Scientist: The target is a rubrerythrin diiron-binding domain-containing protein from Eubacteriales.

Its sequence is: MNNDLTCSCSCTPDSTPTDTSPDFLYAHQSPYPPVCIKEQNPLYGRMMLDNMGGQESEMSTIGLYIYNSIFLTSDTARIAEIFKNISIVEMHHLKIFGQLADQLGESPRLWTHRQNRMFYWTAGYINYFTDLPKILLSALNGEKQAVRKYREQCQRIQDEDIQKCLKRIILDEELHIEILESLCKKYPI

The starting minibinder is: SEMLEEIKERIREERITIRELIELLREVFDEMDLDEEDRQFAQQFINVLRNREDELGPGAPVDEEMLEQLEFFFKAMGRDFFERFHDRLFDR

In silico complex, binder last:
């Protein structure tokens, strides 16, 4: 917190602190279901780890959106705030997938199982774009891919408690898609 | 733009497939000396199209959602990429 002294000339005026409770604007209003499983299943556990910390994962989205929120300044400060608020919702998704992985018998670390090895999540999975159209389209495509992935998992997973979690998370991602589509259209070529 | 609408109409009329679109994009990509950011972005978009092809099956034509995404892609890649793609599409 900037105390008293020092803001350089680039600081914004002493506006009110930004509200950090954006979930109802960036999250569906229905509550998240209880995080539970019917029985342990190694395939489902690996899917939940991949959703959590794989290459195209909640953690990768969080890292990307935090970077976007820092990089976008001045005339795009509203877009930066949108990315920050979406990232907070994605942290709820990250926790849900971690809790599911834990219940399914996996250590809920940021790692994926490939063949016979575990690979930790890396910030190298993130593409750090600096051009607004690339930033927006990349985020939009990522949200669309997440929805497709989670829908496919709903078809493959026979545990309806896990399905409820996936379906609820999809509702949030669909809101993010709507937001990002509107931003892509507002900033035409 | 008028050129963009020409591209979209040609893709519709010829029922260009997702695979053919990927091939055209790669030809332009390979022809250009793209910087690292543009290269990563183009490869990411190509991966999006491959995932759609996997979902829809081989031979699936480009649909309207993909045409809209292609419009945004051209915006992000810039005029030179766009004009080269146009020339390739219309020289087929």
């Amino acid at each position: 917190m900037n105390n008293d002294l020092t803001c350089s000339c680039s600081c914004t005026p002493d506006s009110t602190p930004t509200d950090t409770s954006p979930d109802f604007l960036y999250a569906h209003q229905s509550p998240y279901p209880p995080v539970c499983i019917k029985e342990q299943n190694p395939l489902y556990g690996r899917m939940m780890l991949d959703n959590m910390g794989g290459q195209e994962s909640e953690m990768s989205t969080i890292g990307l959106y935090i970077y976007n929120s820092i990089f976008l300044t001045s005339d795009t400060a509203r877009i930066a705030e949108i990315f920050k608020n979406i990232s907070i919702v994605e942290m709820h998704h990250l926790k849900i997938f971690g809790q599911l992985a834990d219940q399914l018998g996996e250590s809920p670390r940021l790692w994926t199982h490939r063949q016979n090895r575990m690979f930790y999540w890396t910030a190298g999975y993130i593409n750090y774009f600096t051009d607004l159209p690339k930033i927006l389209l990349s985020a939009l495509n990522g949200e669309k891919q997440a929805v497709r992935k989670y829908r496919e998992q709903c078809q493959r997973i026979q545990d309806e408690d896990i399905q409820k979690c996936l379906k609820r998370i999809i509702l949030d991602e669909e809101l993010h898609i709507e937001i990002l589509e509107s931003l892509c259209k507002k900033y035409p070529i | 733009s008028e050129m963009l609408e020409e591209i979209k109409e040609r893709i519709r009329e010829e029922r260009i497939t997702i695979r053919e679109l990927i091939e055209l994009l790669r030809e332009v990509f390979d022809e250009m000396d793209l910087d690292e950011e543009d290269r990563q972005f183009a490869q990411q978009f190509i991966n999006v199209l491959r995932n759609r092809e996997d979902e829809l099956g081989p031979g699936a034509p480009v649909d309207e959602e993909m045409l809209e995404q292609l419009e945004f892609f051209f915006k992000a890649m810039g005029r030179d990429f766009f004009e080269r793609f146009h020339d390739r599409l219309f020289d087929r």

Every structure and binding outcome here comes from prediction, and none from measurement.

What does F45->Y do in the binder's third helix?

Colleague: It is predicted to improve binding. The phenylalanine only grazes target N141, and so does the tyrosine. An added hydroxyl might suit that polar neighbour, but no hydrogen bond appears, so the contacts leave the gain unexplained. Y45 becomes part of the parent sequence, the best design so far, on which each new variant is built.

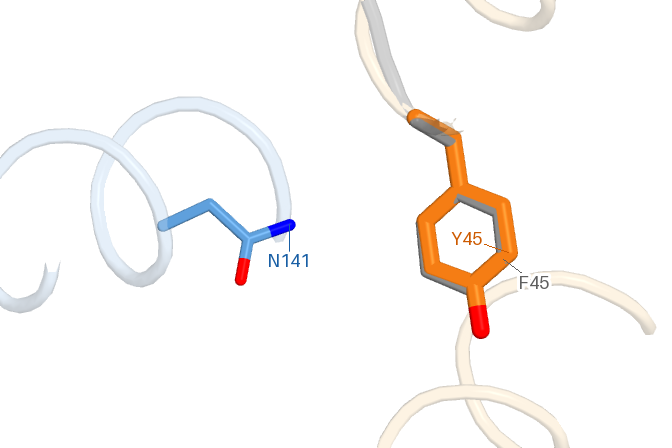
F45->Y beside target N141, with the old side chain in gray, the new one in orange and the target in blue. In every panel, a dashed line is a polar contact in that particular model; a bond that most other predictions lack is treated as absent in the text.

Scientist: What about its neighbour, with Q44->M?

Colleague: Predicted binding is essentially unchanged. Binder Q44 rests against target F129 and hydrogen-bonds to target S138. Methionine gives up that bond but lies against both residues, so the extra packing may offset the loss. The parent sequence keeps Q44.

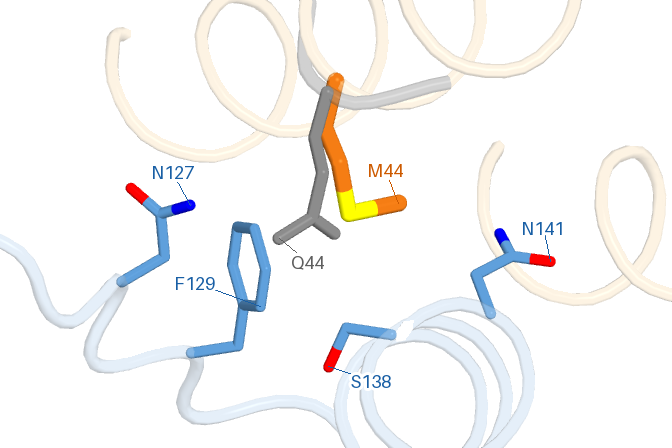
Q44->M with target N127, F129, S138 and N141.

Scientist: And F41->E, a turn earlier on the same helix?

Colleague: That is expected to reduce affinity sharply. The binder's F41 ring sits against target F129, K134 and L137, a largely nonpolar patch if one includes the lysine's hydrocarbon stem. With glutamate, the binder cannot be placed reliably. Burying a carboxylate there probably costs more than the nearby lysine can repay, and F41 stays.

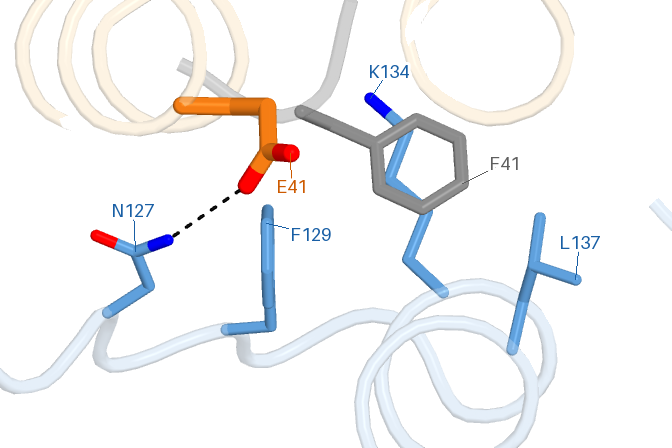
F41->E with target N127, F129, K134 and L137.

Scientist: Suppose the third and fourth helices change together, as F41->I/F72->A/K75->Y.

Colleague: This variant is predicted to bind far worse and is dropped. In the parent sequence, F41 covers its nonpolar patch, F72 meets target L137, C184 and K185, and K75 lies along target P188 and I189. The variant docks differently: I41 meets target L25, Y26 and I82, A72 meets target P22 and F24, and Y75 meets target E81. Removing the rings around target L137 plausibly undermines the original site, though this variant cannot single out one mutation.

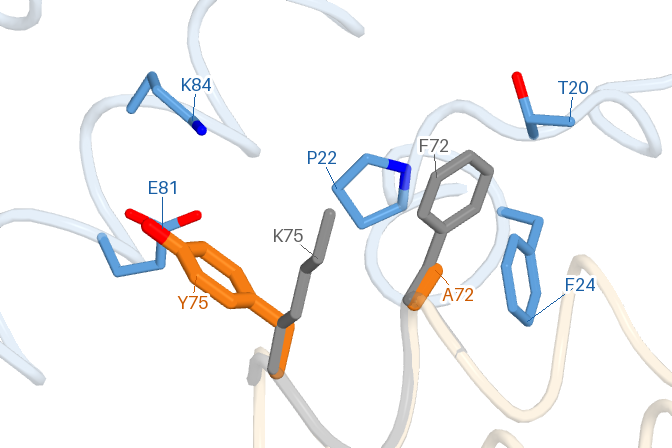
F72->A and K75->Y with target T20, P22, F24, E81 and K84, the old binder superimposed on the new pose.

Scientist: How does E37->H/E68->Q/K75->W fare?

Colleague: It is predicted to impair binding severely. Binder E37, on the third helix, nestles against target F129, T130 and K134, hydrogen-bonding to T130 and to the backbone of T130 and D131. On the fourth helix, E68 forms a salt bridge with target K185 while sitting near the like-charged target E181, and K75 touches the target's tail. The variant has no dependable docking arrangement, so I cannot say what the new side chains do or which loss matters most. The parent sequence stands.

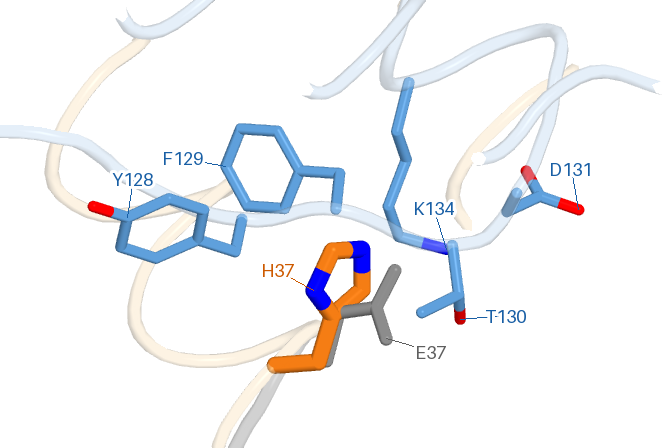
E37->H with target Y128, F129, T130, D131 and K134, the variant superimposed on the earlier design's pose.

Scientist: What happens with F41->I alone?

Colleague: Affinity is expected to fall steeply, so F41 is retained. Where the ring contacted target F129, K134 and L137, isoleucine yields no trustworthy placement. Since both a charged and a nonpolar replacement do badly, hydrophobicity alone seems insufficient. The patch probably needs the reach and flat face of a ring, which a shorter, branched side chain lacks.

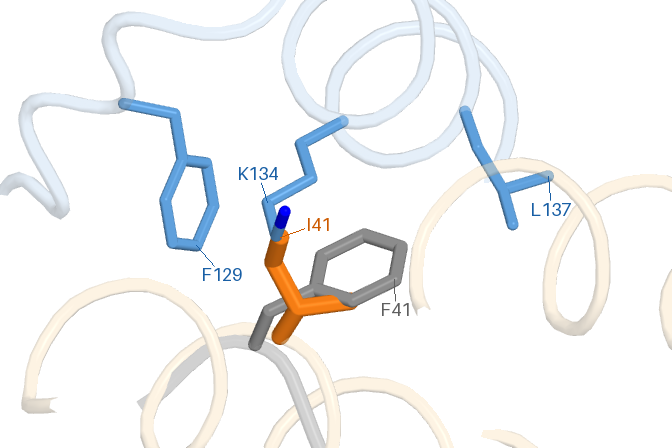
F41->I with target F129, K134 and L137, the variant overlaid on the earlier design's pose.

Scientist: What about changing three of the binder's glutamates, with E37->D/E55->S/E65->W?

Colleague: The combination is predicted to weaken binding greatly. Besides shortening the side chain that holds the target's T130 loop, it removes the charges behind E55's salt bridge to target R148 and E65's bridges to target K144 and R148. No clear binding position emerges. Disturbing both ends of the interface may explain that, but the individual effects cannot be separated here, and none of the mutations is kept.

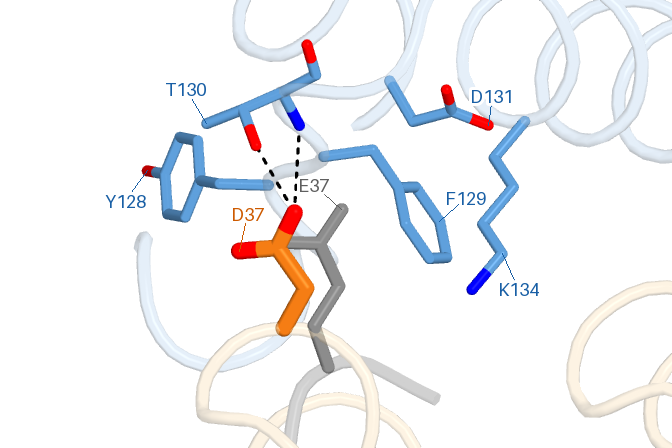
E37->D with target Y128, F129, T130, D131 and K134.

Scientist: And Q44->M/N51->R/A76->V?

Colleague: It is predicted to bind worse and is set aside. M44 again lies against target F129 and S138. Binder N51, on the third helix, only brushes target Q145, whereas arginine reaches target E56 for a salt bridge. On the fourth helix, A76 fits against target P133 and K134, with its backbone hydrogen-bonded to K134. Valine retains only the packing against K134. Nearby, binder E68, F72 and K75 lose contact with target K185, C184 and P188, respectively. Valine may be too bulky for this close approach, but N51->R could also contribute.

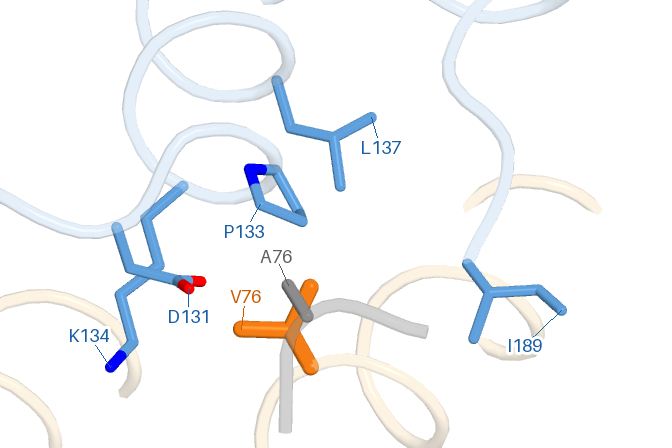
A76->V with target D131, P133, K134, L137 and I189.

Scientist: What does E37->D do by itself?

Colleague: It is expected to reduce affinity greatly. Aspartate keeps the charge, still touches target F129 and K134, and still hydrogen-bonds to target T130, but the bonds to the backbone of T130 and D131 disappear. Although binder D38 gains packing against target K134, binder E68, Q69 and K75 lose their links to target K185, N141 and P188. Glutamate's extra methylene seems to let it reach the loop backbone while the fourth helix stays seated, so E37 remains.

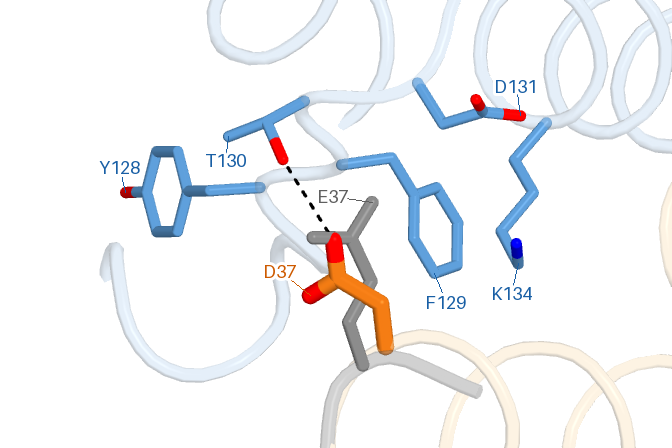
E37->D beside target Y128, F129, T130, D131 and K134.

Scientist: How about E55->N, at the far end of the third helix?

Colleague: That is predicted to impair binding. E55 lies against target R148 and pairs with its positive charge, while the shorter, neutral asparagine makes no lasting contact with the target. The lost salt bridge is the likely cause, and the parent sequence keeps E55.

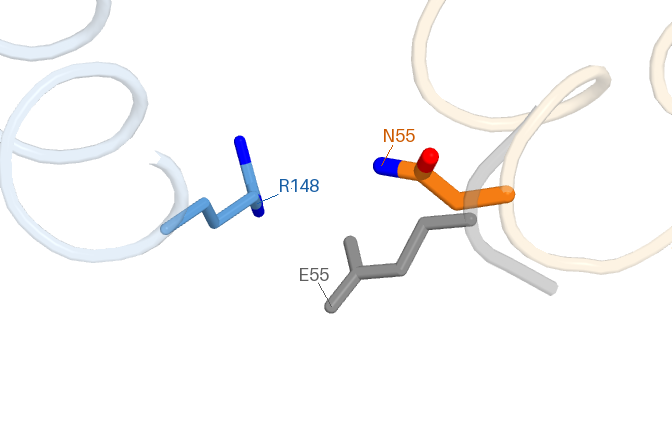
E55->N with target R148.

Scientist: Nearby on that helix, what comes of R52->E?

Colleague: Binding is predicted to weaken, so R52 stays. The binder's arginine rests against target R148 despite their like charges, and glutamate replaces that contact with a salt bridge. Elsewhere, however, binder E68 loses its bridge to target K185, and binder K75 parts from target P188. The new pairing may shift the binder at the expense of the fourth helix. Arginines can also stack face to face, so the original contact may be more useful than its charges suggest.

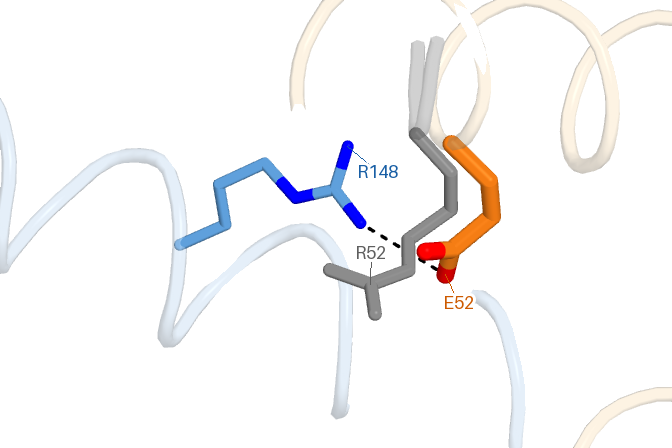
R52->E with target R148.

Scientist: And E37->H on its own?

Colleague: This variant is predicted to bind worse and is not kept. Histidine gives up glutamate's network around target T130 and D131, instead touching and hydrogen-bonding to target N127. The neighbours rearrange too: binder Q40 bonds to target N127, F41 gains contact with target S138, and Q44 leaves target F129 and moves its bond to the S138 backbone. Like aspartate, histidine misses the backbone of target T130 and D131, and the new contacts apparently do not make up for it.

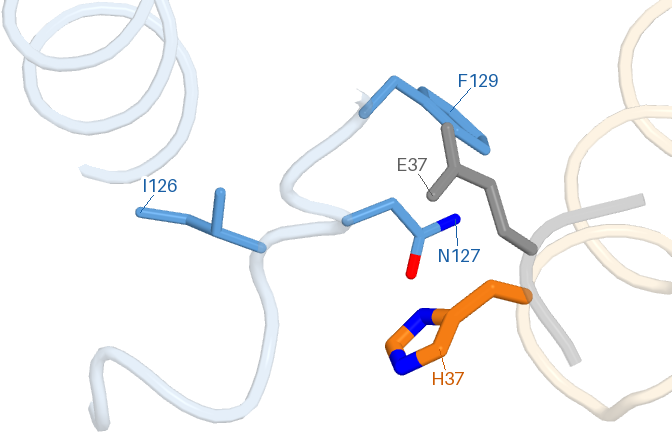
E37->H with target I126, N127 and F129, the old binder overlaid on the new pose.

Scientist: What does Q40->E/E68->Q/K75->R give?

Colleague: It is expected to enhance affinity. Binder position 40, on the third helix, only skims target N127 and F129 with either side chain. Q68 gives up the salt bridge to target K185 but also removes a negative charge beside target E181, leaving only faint contact with both. R75 keeps lysine's packing against target P188 and I189 and adds a hydrogen bond to the backbone of target C184. Binder Q44 also gains a bond to target N127. Less repulsion and added hydrogen bonding could both help, but no mutation can take the credit alone. All three enter the parent sequence.

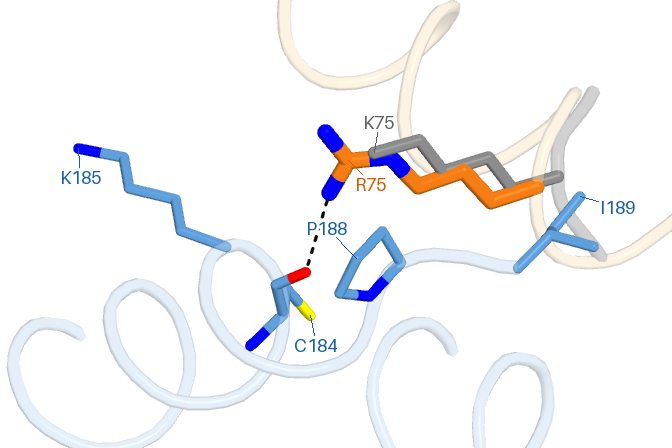
K75->R with target C184, K185, P188 and I189.

Scientist: How does Q69->N fare in the fourth helix?

Colleague: It is predicted to strengthen binding. Both amides hydrogen-bond to target N141, but asparagine does so with a shorter side chain. Binder Y45 now settles against target L137, while binder R75 loses contact with target I189. The shorter link may allow a snugger fit around L137. N69 is carried forward.

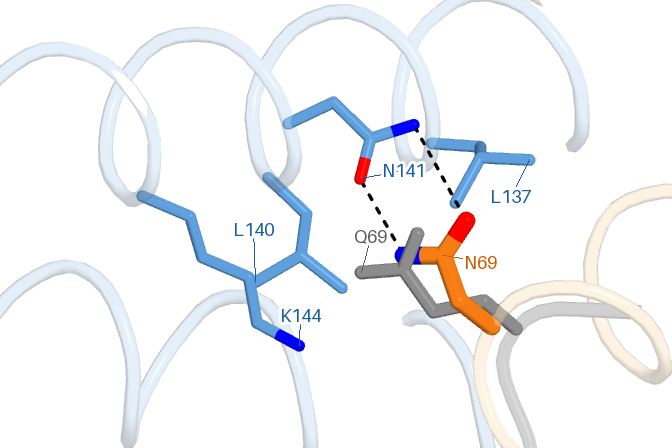
Q69->N with target L137, L140, N141 and K144.

Scientist: What about E37->N/E40->F/F72->L?

Colleague: Together they are predicted to impair binding severely, and the parent sequence is retained. N37 still touches target F129 but trades the bonds at target T130 and D131 for bonds to N127 and the Y128 backbone. F40 leans on target N127, which E40 hardly reached. F72 spans target L137, L140, C184 and K185, whereas leucine reaches only C184. The binder shifts, with F41 and Q44 gaining contacts at target S138, Q44 leaving target N127 and F129, and Y45 leaving target L137. Losing both the loop bonds and a broad ring is a plausible cause, though the effects are entangled.

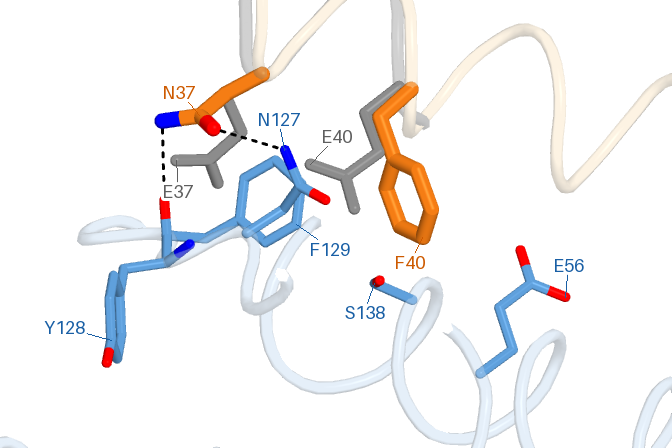
E37->N and E40->F with target E56, N127, Y128, F129 and S138, the old binder superimposed on the new pose.

Scientist: Which design comes out best overall?

Colleague: The one carrying Q40->E/F45->Y/E68->Q/Q69->N/K75->R. It is predicted to bind far better than the starting design, and its interface is modelled with confidence.

Its sequence is: SEMLEEIKERIREERITIRELIELLREVFDEMDLDEEDREFAQQYINVLRNREDELGPGAPVDEEMLQNLEFFFRAMGRDFFERFHDRLFDR

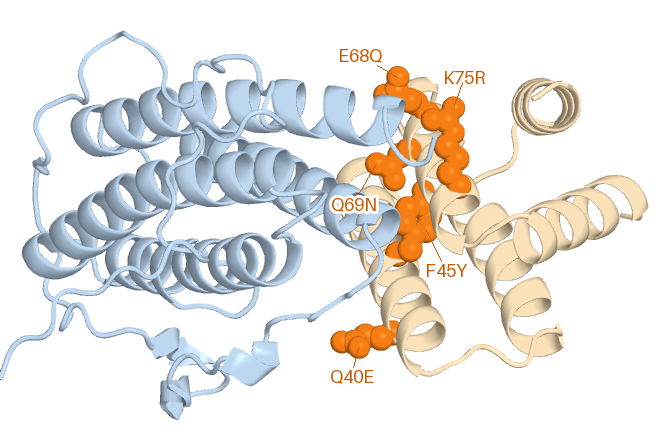
The whole final complex, with the target in pale blue, the binder in pale orange and the side chains that differ from the start as orange spheres.

Scientist: So what does this target want from a binder?

Colleague: The predictions favor an aromatic centre around target L137, made of binder F41, Y45 and F72, with F73 alongside. The case for F41 is direct, while F72 changes only together with other residues. Beside this centre, they prefer the short amide of binder N69 for bonding to target N141.

At one end, they favor glutamate at binder position 37, long enough to reach the backbone of target T130 and D131, with binder D38 pairing with target K134. At the other, the acidic binder residues E55 and E65 meet the basic patch of target R148 and K144, although only E55 is examined alone. Neutral Q68, R75 and E40 on the binder are supported as a group, and a small residue at position 76 is a tentative preference. Position 44 accepts glutamine or methionine.

The predictions argue against replacing the binder's F41 ring with an acid or a branched aliphatic side chain, shortening or replacing E37, and neutralizing E55. They also caution against judging a mutation by a new salt bridge: the variants with R51 or E52 each gain one, yet lose contacts along the fourth helix and are expected to bind worse.